# Side-chain swaps in a nanobody designed against UbiE

The nanobody covers a surface of helices and loops on UbiE, a ubiquinone/menaquinone biosynthesis C-methylase from Actinomycetes. Much of this surface is aliphatic or aromatic, with a few charged residues among the nonpolar ones.

Target sequence: MTTMTNADQYEVIGGGFTEPLLAAAAITTGDRILDIGCGYGATTRAAALRSGSGLALGNDVNPAMVAAARESSAGIPNVTFEAGDAQIHPFPDGGFDVAVSRFGVMFFADPVAAFANIGRALRPGGRLAIAAVGRPEDNDLPALLASAIPGADNVHALSDPAYLTAVLDDAGFTEITVSPVATTITLAGGPEQAAGFLSEWGAFRDFLAPERHATVIAALARAAQPFRTGRGIRLRSSAWLAGATRPPSHHPRMP

Starting nanobody: EVKLVESGGGLVQPGGSLRLSCAASGGVSNAAYSGWYRQTPGKQRDLVADINTEDVKAYGDSVKGRFTISRDNTKNTVYLQMNSLKPEDTAVYYCARTRVWIIGLGPTGITYWGQGTQVTVSS

The two are predicted to dock like this:
């Protein structure tokens, strides 16, 4: 029996957004794709598959994630990975046809500068597609985590669609769309099993004193109780799916 | 730059009391956990007590009932009141502040440490 990996755990939480994201990206054969916040590389690999003769570059600020993504992608010729902060990383100007991100864009110190840098990496007329965590009232997991671990709900920086639109506009994008997409996260078993899963997925054992581990796990289990169903713990998950275009070279930006 | 400065350590007889203070400067006012660890030579640092932003406290088993953690957010300072001290409490006591943030969709953290203050309990 194969033990679930960290990569598998991230796909239980976020994987339901991959298909809507890549459909919105409208990847065609030959596209050069930039994946921001690539994690273990699942979205990068899926984008590369869609591009066929194209390629995908995954970027993540965490070198350990990049190392894991490279390992998981060994033998796939059109996928590569780089470590770097996408806000300042020197991507090739105009080097990509499409940029995508599954939950990798909510943590920039300066979001406008970050999206402007991503925009420079796109050719004129290139496309951006992102999934960003939606409103707090439409998402169960961040509040569930924060009930046990203060600060664990800090994922809502782009949760106001008007703000997200303004950030993309200020970064120089046009044809901006923002639509809701919702999925359900299902954690197997009862509240105790869900708390066990969340404790390993969130890696809190690496930064909390051992004396807090049992208390945090118990708090997670209590917080999961309202979400208990006959099919496991079921949590609402909602994201903004945003699309945008880098203007063509001769197209003036219009308010 | 984060700086943590401990004070209040020293020599005390068994049964005595001490109060440790940890003042912080720099960007740790939003630390999710603030508290104290202690270390004897050759051993790992062990939790003595910490307190989160909602005043939920945790204590090491050997100090429960004898030590009390508290904080004053206006002074960005965390206190450890140590009563009924025993020779086994002899250690270097380190102030600690842990910030929590997100990598991917999971929480993570980093702990900032003070330089430590010696507490010695002997007759």
């Amino acid at each position: 029996m194969t033990t679930m990996t960290n990569a598998d755990q991230y796909e239980v939480i976020g994987g339901g957004f991959t298909e809507p994201l890549l459909a919105a990206a409208a990847i065609t054969t030959g596209d050069r794709i930039l994946d921001i916040g690539c994690g273990y590389g699942a979205t990068t690999r899926a984008a590369a598959l869609r591009s066929g003769s194209g390629l995908a570059l995954g970027n993540d600020v965490n070198p350990a994630m990049v190392a894991a993504a490279r390992e998981s992608s060994a033998g796939i010729p059109n996928v590569t990975f780089e470590a770097g902060d996408a806000q300042i990383h020197p991507f090739p100007d105009g080097g990509f046809d499409v940029a995508v991100s599954r939950f990798g864009v909510m943590f920039f110190a300066d979001p406008v500068a970050a999206f402007a840098n991503i925009g420079r990496a796109l050719r004129p007329g290139g496309r951006l597609a992102i999934a960003a965590v939606g409103r707090p009232e439409d998402n169960d997991l961040p509040a569930l985590l924060a009930s046990a671990i203060p600060g664990a709900d800090n994922v809502h920086a782009l949760s106001d669609p008007a703000y997200l639109t303004a950030v993309l506009d200020d970064a120089g994008f046009t044809e901006i769309t923002v639509s809701p997409v919702a999925t359900t996260i299902t954690l197997a078993g009862g509240p105790e099993q869900a708390a066990g899963f969340l404790s390993e997925w969130g890696a809190f054992r690496d930064f909390l004193a051992p004396e807090r581990h049992a208390t945090v796990i118990a708090a997670l289990a209590r917080a999961a109780q309202p979400f208990r169903t006959g099919r496991g713990i079921r949590l609402r998950s909602s994201a903004w799916l945003a699309g945008a275009t880098r203007p063509p070279s001769h197209h003036p930006r219009m308010p | 730059e984060v700086k943590l400065v401990e004070s209040g350590g020293g020599l005390v007889q068994p049964g005595g009391s001490l109060r440790l203070s940890c003042a912080a400067s720099g960007g740790v006012s939003n630390a999710a956990y603030s508290g104290w660890y202690r270390q004897t030579p050759g051993k790992q640092r062990d939790l003595v007590a910490d307190i989160n932003t909602e005043d939920v406290k945790a204590y090491g088993d050997s100090v429960k009932g004898r030590f009390t953690i508290s904080r004053d957010n206006t002074k960005n300072t965390v206190y450890l009141q140590m009563n009924s001290l025993k020779p086994e409490d002899t250690a270097v006591y380190y102030c600690a502040r842990t910030r929590v943030w997100i990598i991917g969709l999971g929480p993570t953290g980093i702990t900032y440490w003070g330089q430590g203050t010696q507490v010695t309990v002997s007759s």

Numbering is sequential along each chain and follows no antibody scheme. All structures are modelled, and all binding effects are computed from them rather than measured.

At the start, the binder's CDR3 loop lies against target residues including Phe103, Ile149, Trp201 and Phe207, while CDR2 meets the target's Pro150 and Arg212. Each mutant is built on the best design so far and compared with it.

## D50S and P107G

The mutant carrying D50S and P107G ranks lower than the starting design and is dropped. Binder Asp50 originally forms a salt bridge with target Arg212, and binder Pro107 rests against target Ile149 and Phe207. Serine removes the charge, while glycine gives up nonpolar surface and rigidity. Either loss could matter, but the mutant cannot be placed reliably on the target.

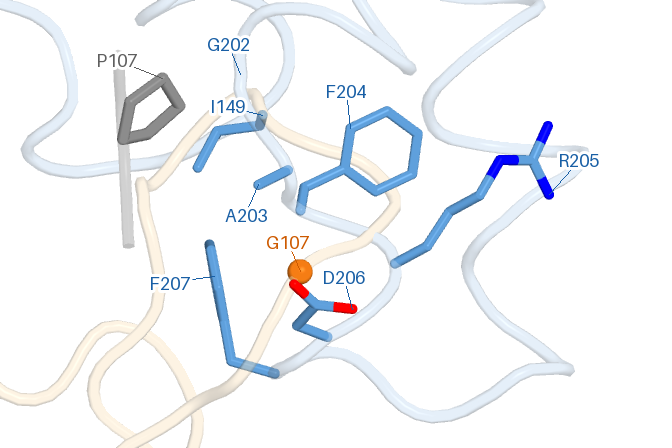
The P107G site near target Ile149 and Phe207, with the old side chain in gray, the new residue in orange and target residues in blue. In every panel, a dashed line is a polar contact in that particular model; the text follows the consensus of the predictions, so the two can differ.

## K57I and W101F

Together, K57I and W101F are predicted to boost binding, and both are carried forward. Binder position 57 in CDR2 only grazes target Arg212 as either lysine or isoleucine, and neither aromatic at CDR3 position 101 makes a steady contact. Binder Asp50 gains a backbone hydrogen bond to Arg212. Removing a positive charge near that arginine may help, although the direct contacts explain little.

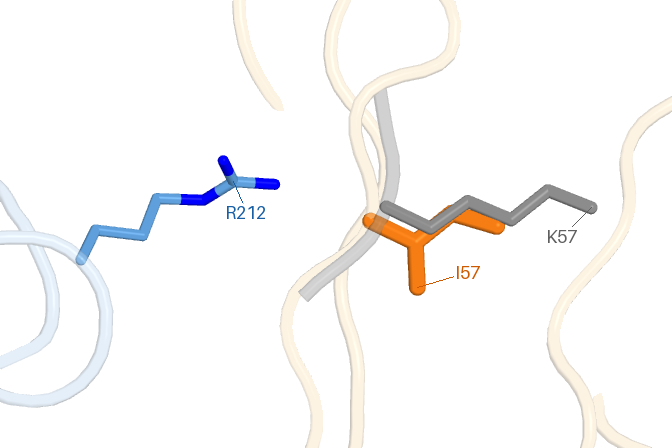
The K57I swap beside target Arg212.

## N52Q and G109Y

With N52Q and G109Y, predicted affinity falls sharply, and neither swap is kept. Binder Asn52 sits against target Pro150, and binder Gly109 just reaches target Phe207. Both replacements are larger, so crowding is plausible, but the mutant has no dependable pose in which to check it.

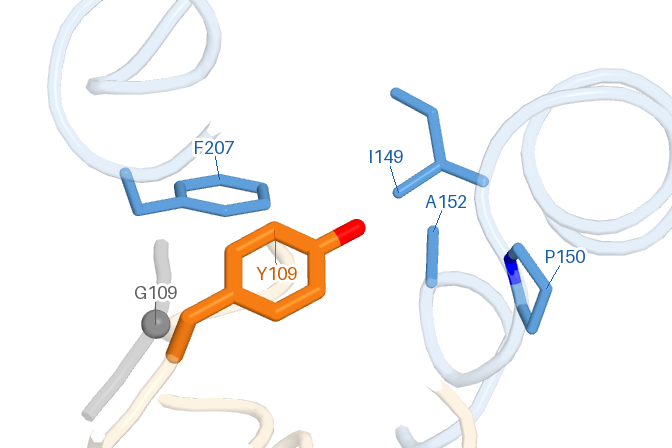
The G109Y swap with target Ile149, Pro150, Ala152 and Phe207.

## T53W and A58Y

The pairing of T53W and A58Y is computed to be strongly unfavorable and is discarded. In the binder's CDR2, Thr53 brushes target Pro150 and Ala58 lies against target Arg212. Large rings may not fit where these small side chains sit, though the mutant's placement is too uncertain to show new contacts.

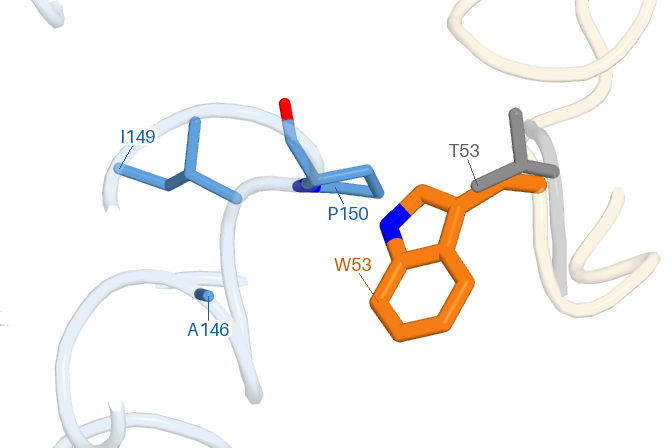
The T53W swap near target Ala146, Ile149 and Pro150.

## V56S and A58V

The modelled interface improves greatly with V56S and A58V, making this the best design so far. Binder Ser56 keeps valine's backbone hydrogen bond to target Arg212 and adds another through its hydroxyl. Binder Val58 reaches target Glu211 as well as Arg212, which alanine already touched.

Neighboring contacts also rearrange. Binder Thr53 now hydrogen-bonds to the backbone of target Pro150, and binder Glu54 replaces Ala32 and Asn52 against that proline. Binder Tyr33 gains target Ile149, while binder Asp50 loses its backbone bond to Arg212. A better polar and steric fit around the arginine may explain the gain, but this mutant does not separate the two swaps.

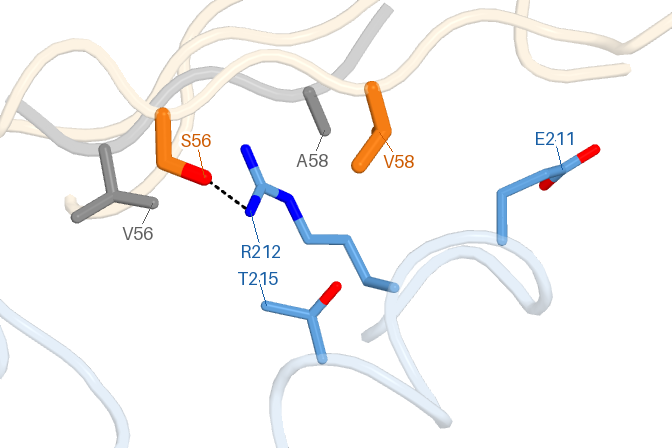
The V56S and A58V swaps beside target Glu211, Arg212 and Thr215.

## T108D and G109N

The T108D and G109N mutant ranks far lower and is set aside. Both original CDR3 residues only skim target Phe207. Binder Asn109 now presses against that ring, while binder Asp108 lightly touches target Tyr10, Asn62, Met65 and Ala203.

The nanobody shifts, and its Ile102 loses backbone hydrogen bonds with target Asp153 and Val155, along with contact to Asn154. New packing by binder Ile102 and Ile103 apparently cannot make up for the lost backbone pairing.

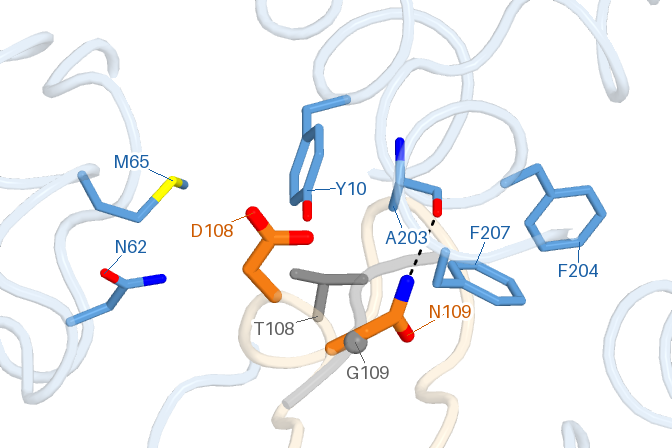
The T108D and G109N swaps with target Tyr10, Asn62, Met65, Ala203 and Phe207.

## E54L and I103W

Predicted affinity is essentially unchanged by E54L and I103W, so neither is adopted. Leucine at binder position 54 covers target Pro150 as glutamate does, suggesting that this contact needs no charge. At binder position 103, tryptophan keeps isoleucine's contact with target Phe107 but loses Val155, with no evident return on its bulk.

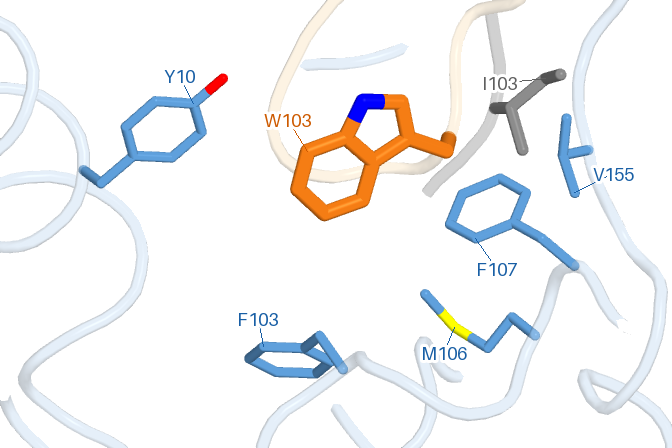
The I103W swap among target Phe103, Met106, Phe107 and Val155.

## T98I and P107V

The swaps T98I and P107V are computed to be favorable and join the best design so far. Binder position 98 stays peripheral, with isoleucine grazing target Leu208 in addition to Phe207. Binder Pro107 lies against target Trp201, Phe204 and Phe207, whereas valine meets Leu145, Gly202 and Phe207.

Binder Leu105 also gains a backbone hydrogen bond to target Trp201, and framework Tyr37 reaches target Ala209. Valine may let the loop settle by removing proline's backbone constraint while remaining nonpolar.

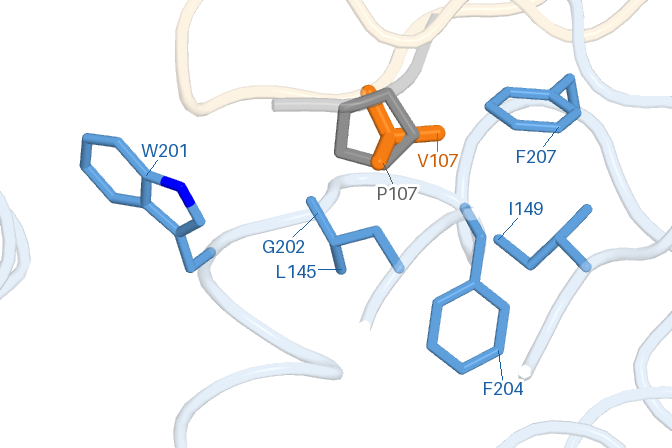
The P107V swap with target Leu145, Trp201, Gly202, Phe204 and Phe207.

## V100W and G104Y

The modelled interface deteriorates markedly with V100W and G104Y, and both are rejected. Binder Trp100 retains valine's contacts and adds target Phe204 and Leu208. Binder Tyr104 leans on target Met106 and Val133, which glycine only approaches.

Elsewhere, binder Tyr33, Leu105 and Val107 lose contact with target Ile149, Val133 and Phe207, respectively. The large rings seem to make their contacts at the expense of their neighbors.

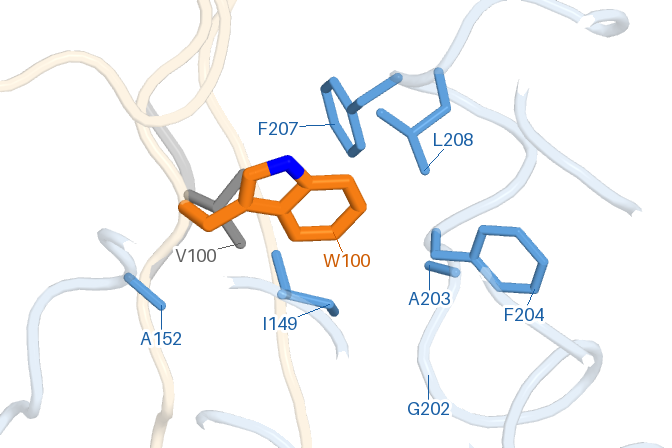
The V100W swap among target Ile149, Ala152, Phe204, Phe207 and Leu208.

## Y33F and L105I

The mutant with Y33F and L105I ranks about level with the best design so far, which stands. Binder Phe33 touches target Ile149, Leu208 and Arg212 just as tyrosine does, so the hydroxyl looks dispensable. Binder Ile105 keeps target Ile13 and Phe103 but loses Val133, Leu141, Pro142 and the backbone bond to Trp201. The contacts do not explain why these losses cost so little.

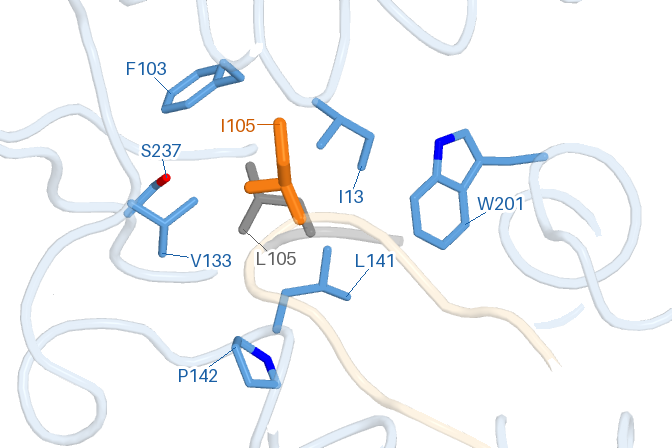
The L105I swap with target Ile13, Phe103, Val133, Leu141, Pro142 and Trp201.

## A32L and D50N

Combining A32L with D50N is predicted to diminish binding, and the pair is dropped. Binder position 32 in CDR1 touches target Gly151 with either side chain. Binder Asn50 hydrogen-bonds to target Arg212 but cannot form aspartate's salt bridge.

The missing charge is a plausible cause. However, binder Tyr33, Tyr37 and Thr53 also lose contacts while Val107 gains some, so the larger leucine may contribute by disturbing the fit.

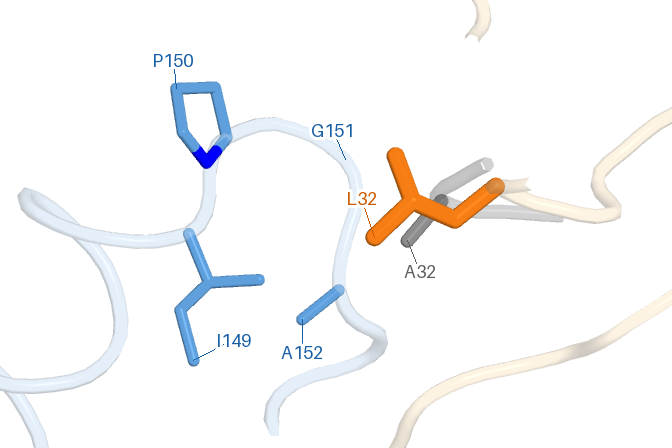
The A32L swap beside target Ile149, Pro150, Gly151 and Ala152.

## V28I and V107I

The swaps V28I and V107I are computed to be roughly neutral and are not retained. Binder position 28 has no steady target contact in either form. Binder Ile107 keeps target Gly202 and trades Leu145 and Phe207 for Ile149, while binder Leu105 loses its bond to target Trp201. This nonpolar patch appears to accept either branched side chain.

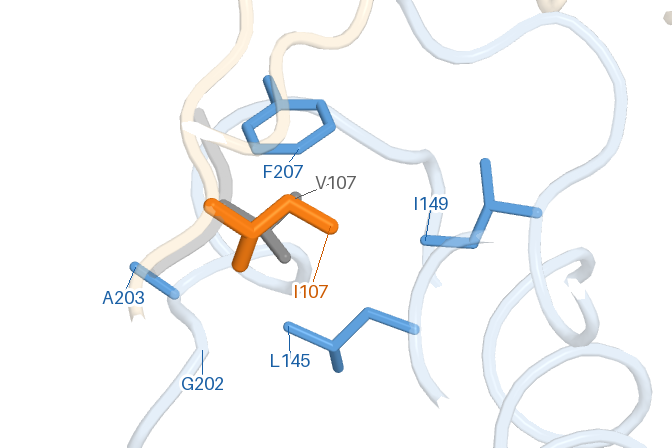
The V107I swap near target Leu145, Ile149, Gly202 and Phe207.

## S56G and I98N

Predicted affinity falls with S56G and I98N, leaving the best design so far in place. Binder Gly56 preserves the backbone hydrogen bond to target Arg212 but lacks serine's side-chain bond. Binder Asn98 grazes target Phe207 and no longer reaches Leu208. Binder Leu105 and Val107 also lose their links to target Trp201 and Gly202. Both the missing hydroxyl and a polar amide beside nonpolar residues could contribute.

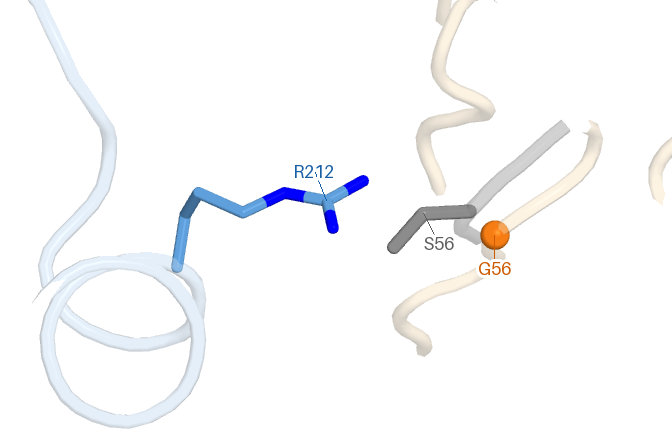
The S56G swap beside target Arg212.

## V58A and I98T

Restoring two starting residues through V58A and I98T leaves predicted binding about the same, and the mutant is not adopted. Binder Ala58 keeps target Arg212 but loses Glu211, while binder Thr98 sits more closely against target Phe207 than isoleucine does. This hints that the earlier gains owe more to binder Ser56 and Val107, although the two reversions could offset each other.

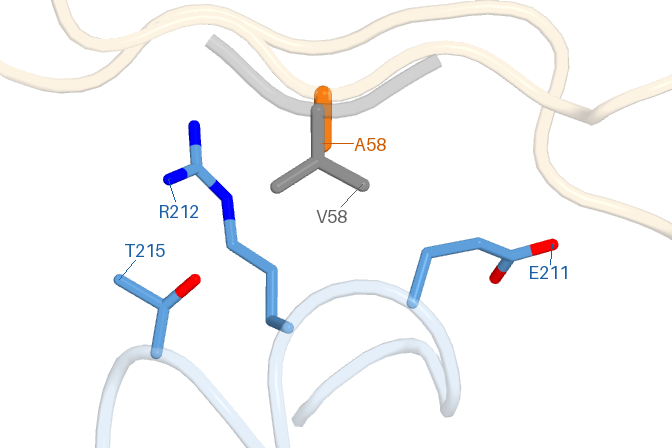
The V58A swap with target Glu211, Arg212 and Thr215.

## Y33F and I102K

The Y33F and I102K mutant ranks lower and is not kept. Binder Phe33 again preserves tyrosine's contacts. Binder Lys102 retains the backbone pairing with target Asp153 and Val155 and adds a hydrogen bond to Asn154, but loses Pro142. Since Y33F also appears in a neutral mutant, lysine is the likelier cause, perhaps because it brings a charge against target Leu145 and Ala146.

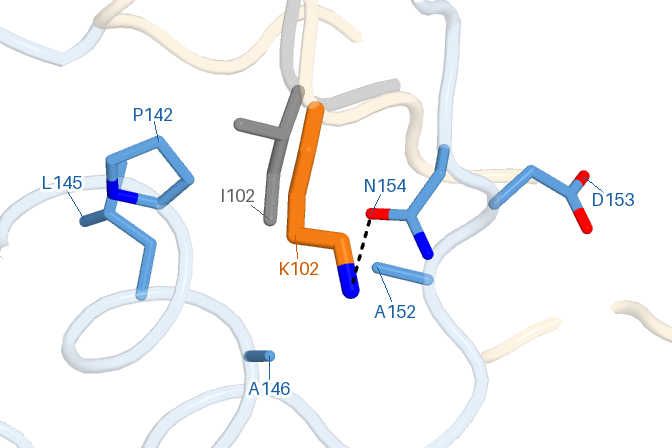
The I102K swap among target Pro142, Leu145, Ala146 and Asn154.

## The final design

The best design overall carries V56S, K57I, A58V, T98I, W101F and P107V. It ranks far higher than the start, and its interface is predicted with confidence.

Final sequence: EVKLVESGGGLVQPGGSLRLSCAASGGVSNAAYSGWYRQTPGKQRDLVADINTEDSIVYGDSVKGRFTISRDNTKNTVYLQMNSLKPEDTAVYYCARIRVFIIGLGVTGITYWGQGTQVTVSS

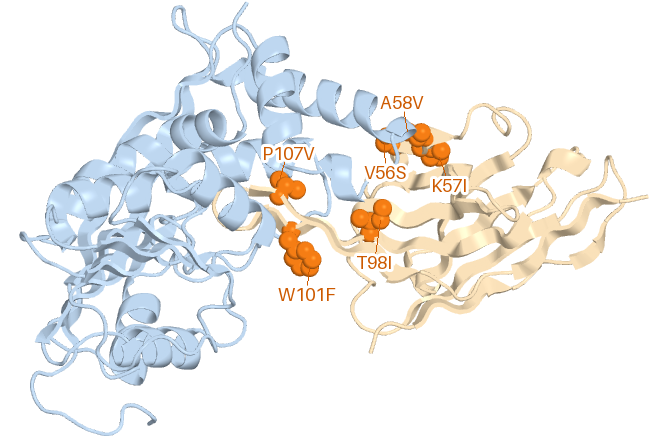
The whole final complex, with the target in pale blue, the binder in pale orange and the changed side chains as orange spheres.

## What the target wants from a binder

Around target Arg212, the predictions favor an acidic residue at binder position 50 and a small hydrogen-bonding side chain at 56. An aromatic ring at 33 and a small nonpolar residue at 58 complete this patch.

In CDR3, they favor medium-sized aliphatic side chains at 100, 102, 105 and 107 against the target's nonpolar surface. Binder Val100 and Ile102 pair with the target backbone across Asp153 to Val155, while binder Arg99 and Asn30 make a salt bridge and a hydrogen bond to target Asp153.

The predictions disfavor mutants that put bulky aromatics at compact binder positions (53, 58, 100, 104, 109), remove the charge at 50, add one at 102, or break the backbone pairing. Because every swap is tested alongside another, these preferences for individual positions remain inferences.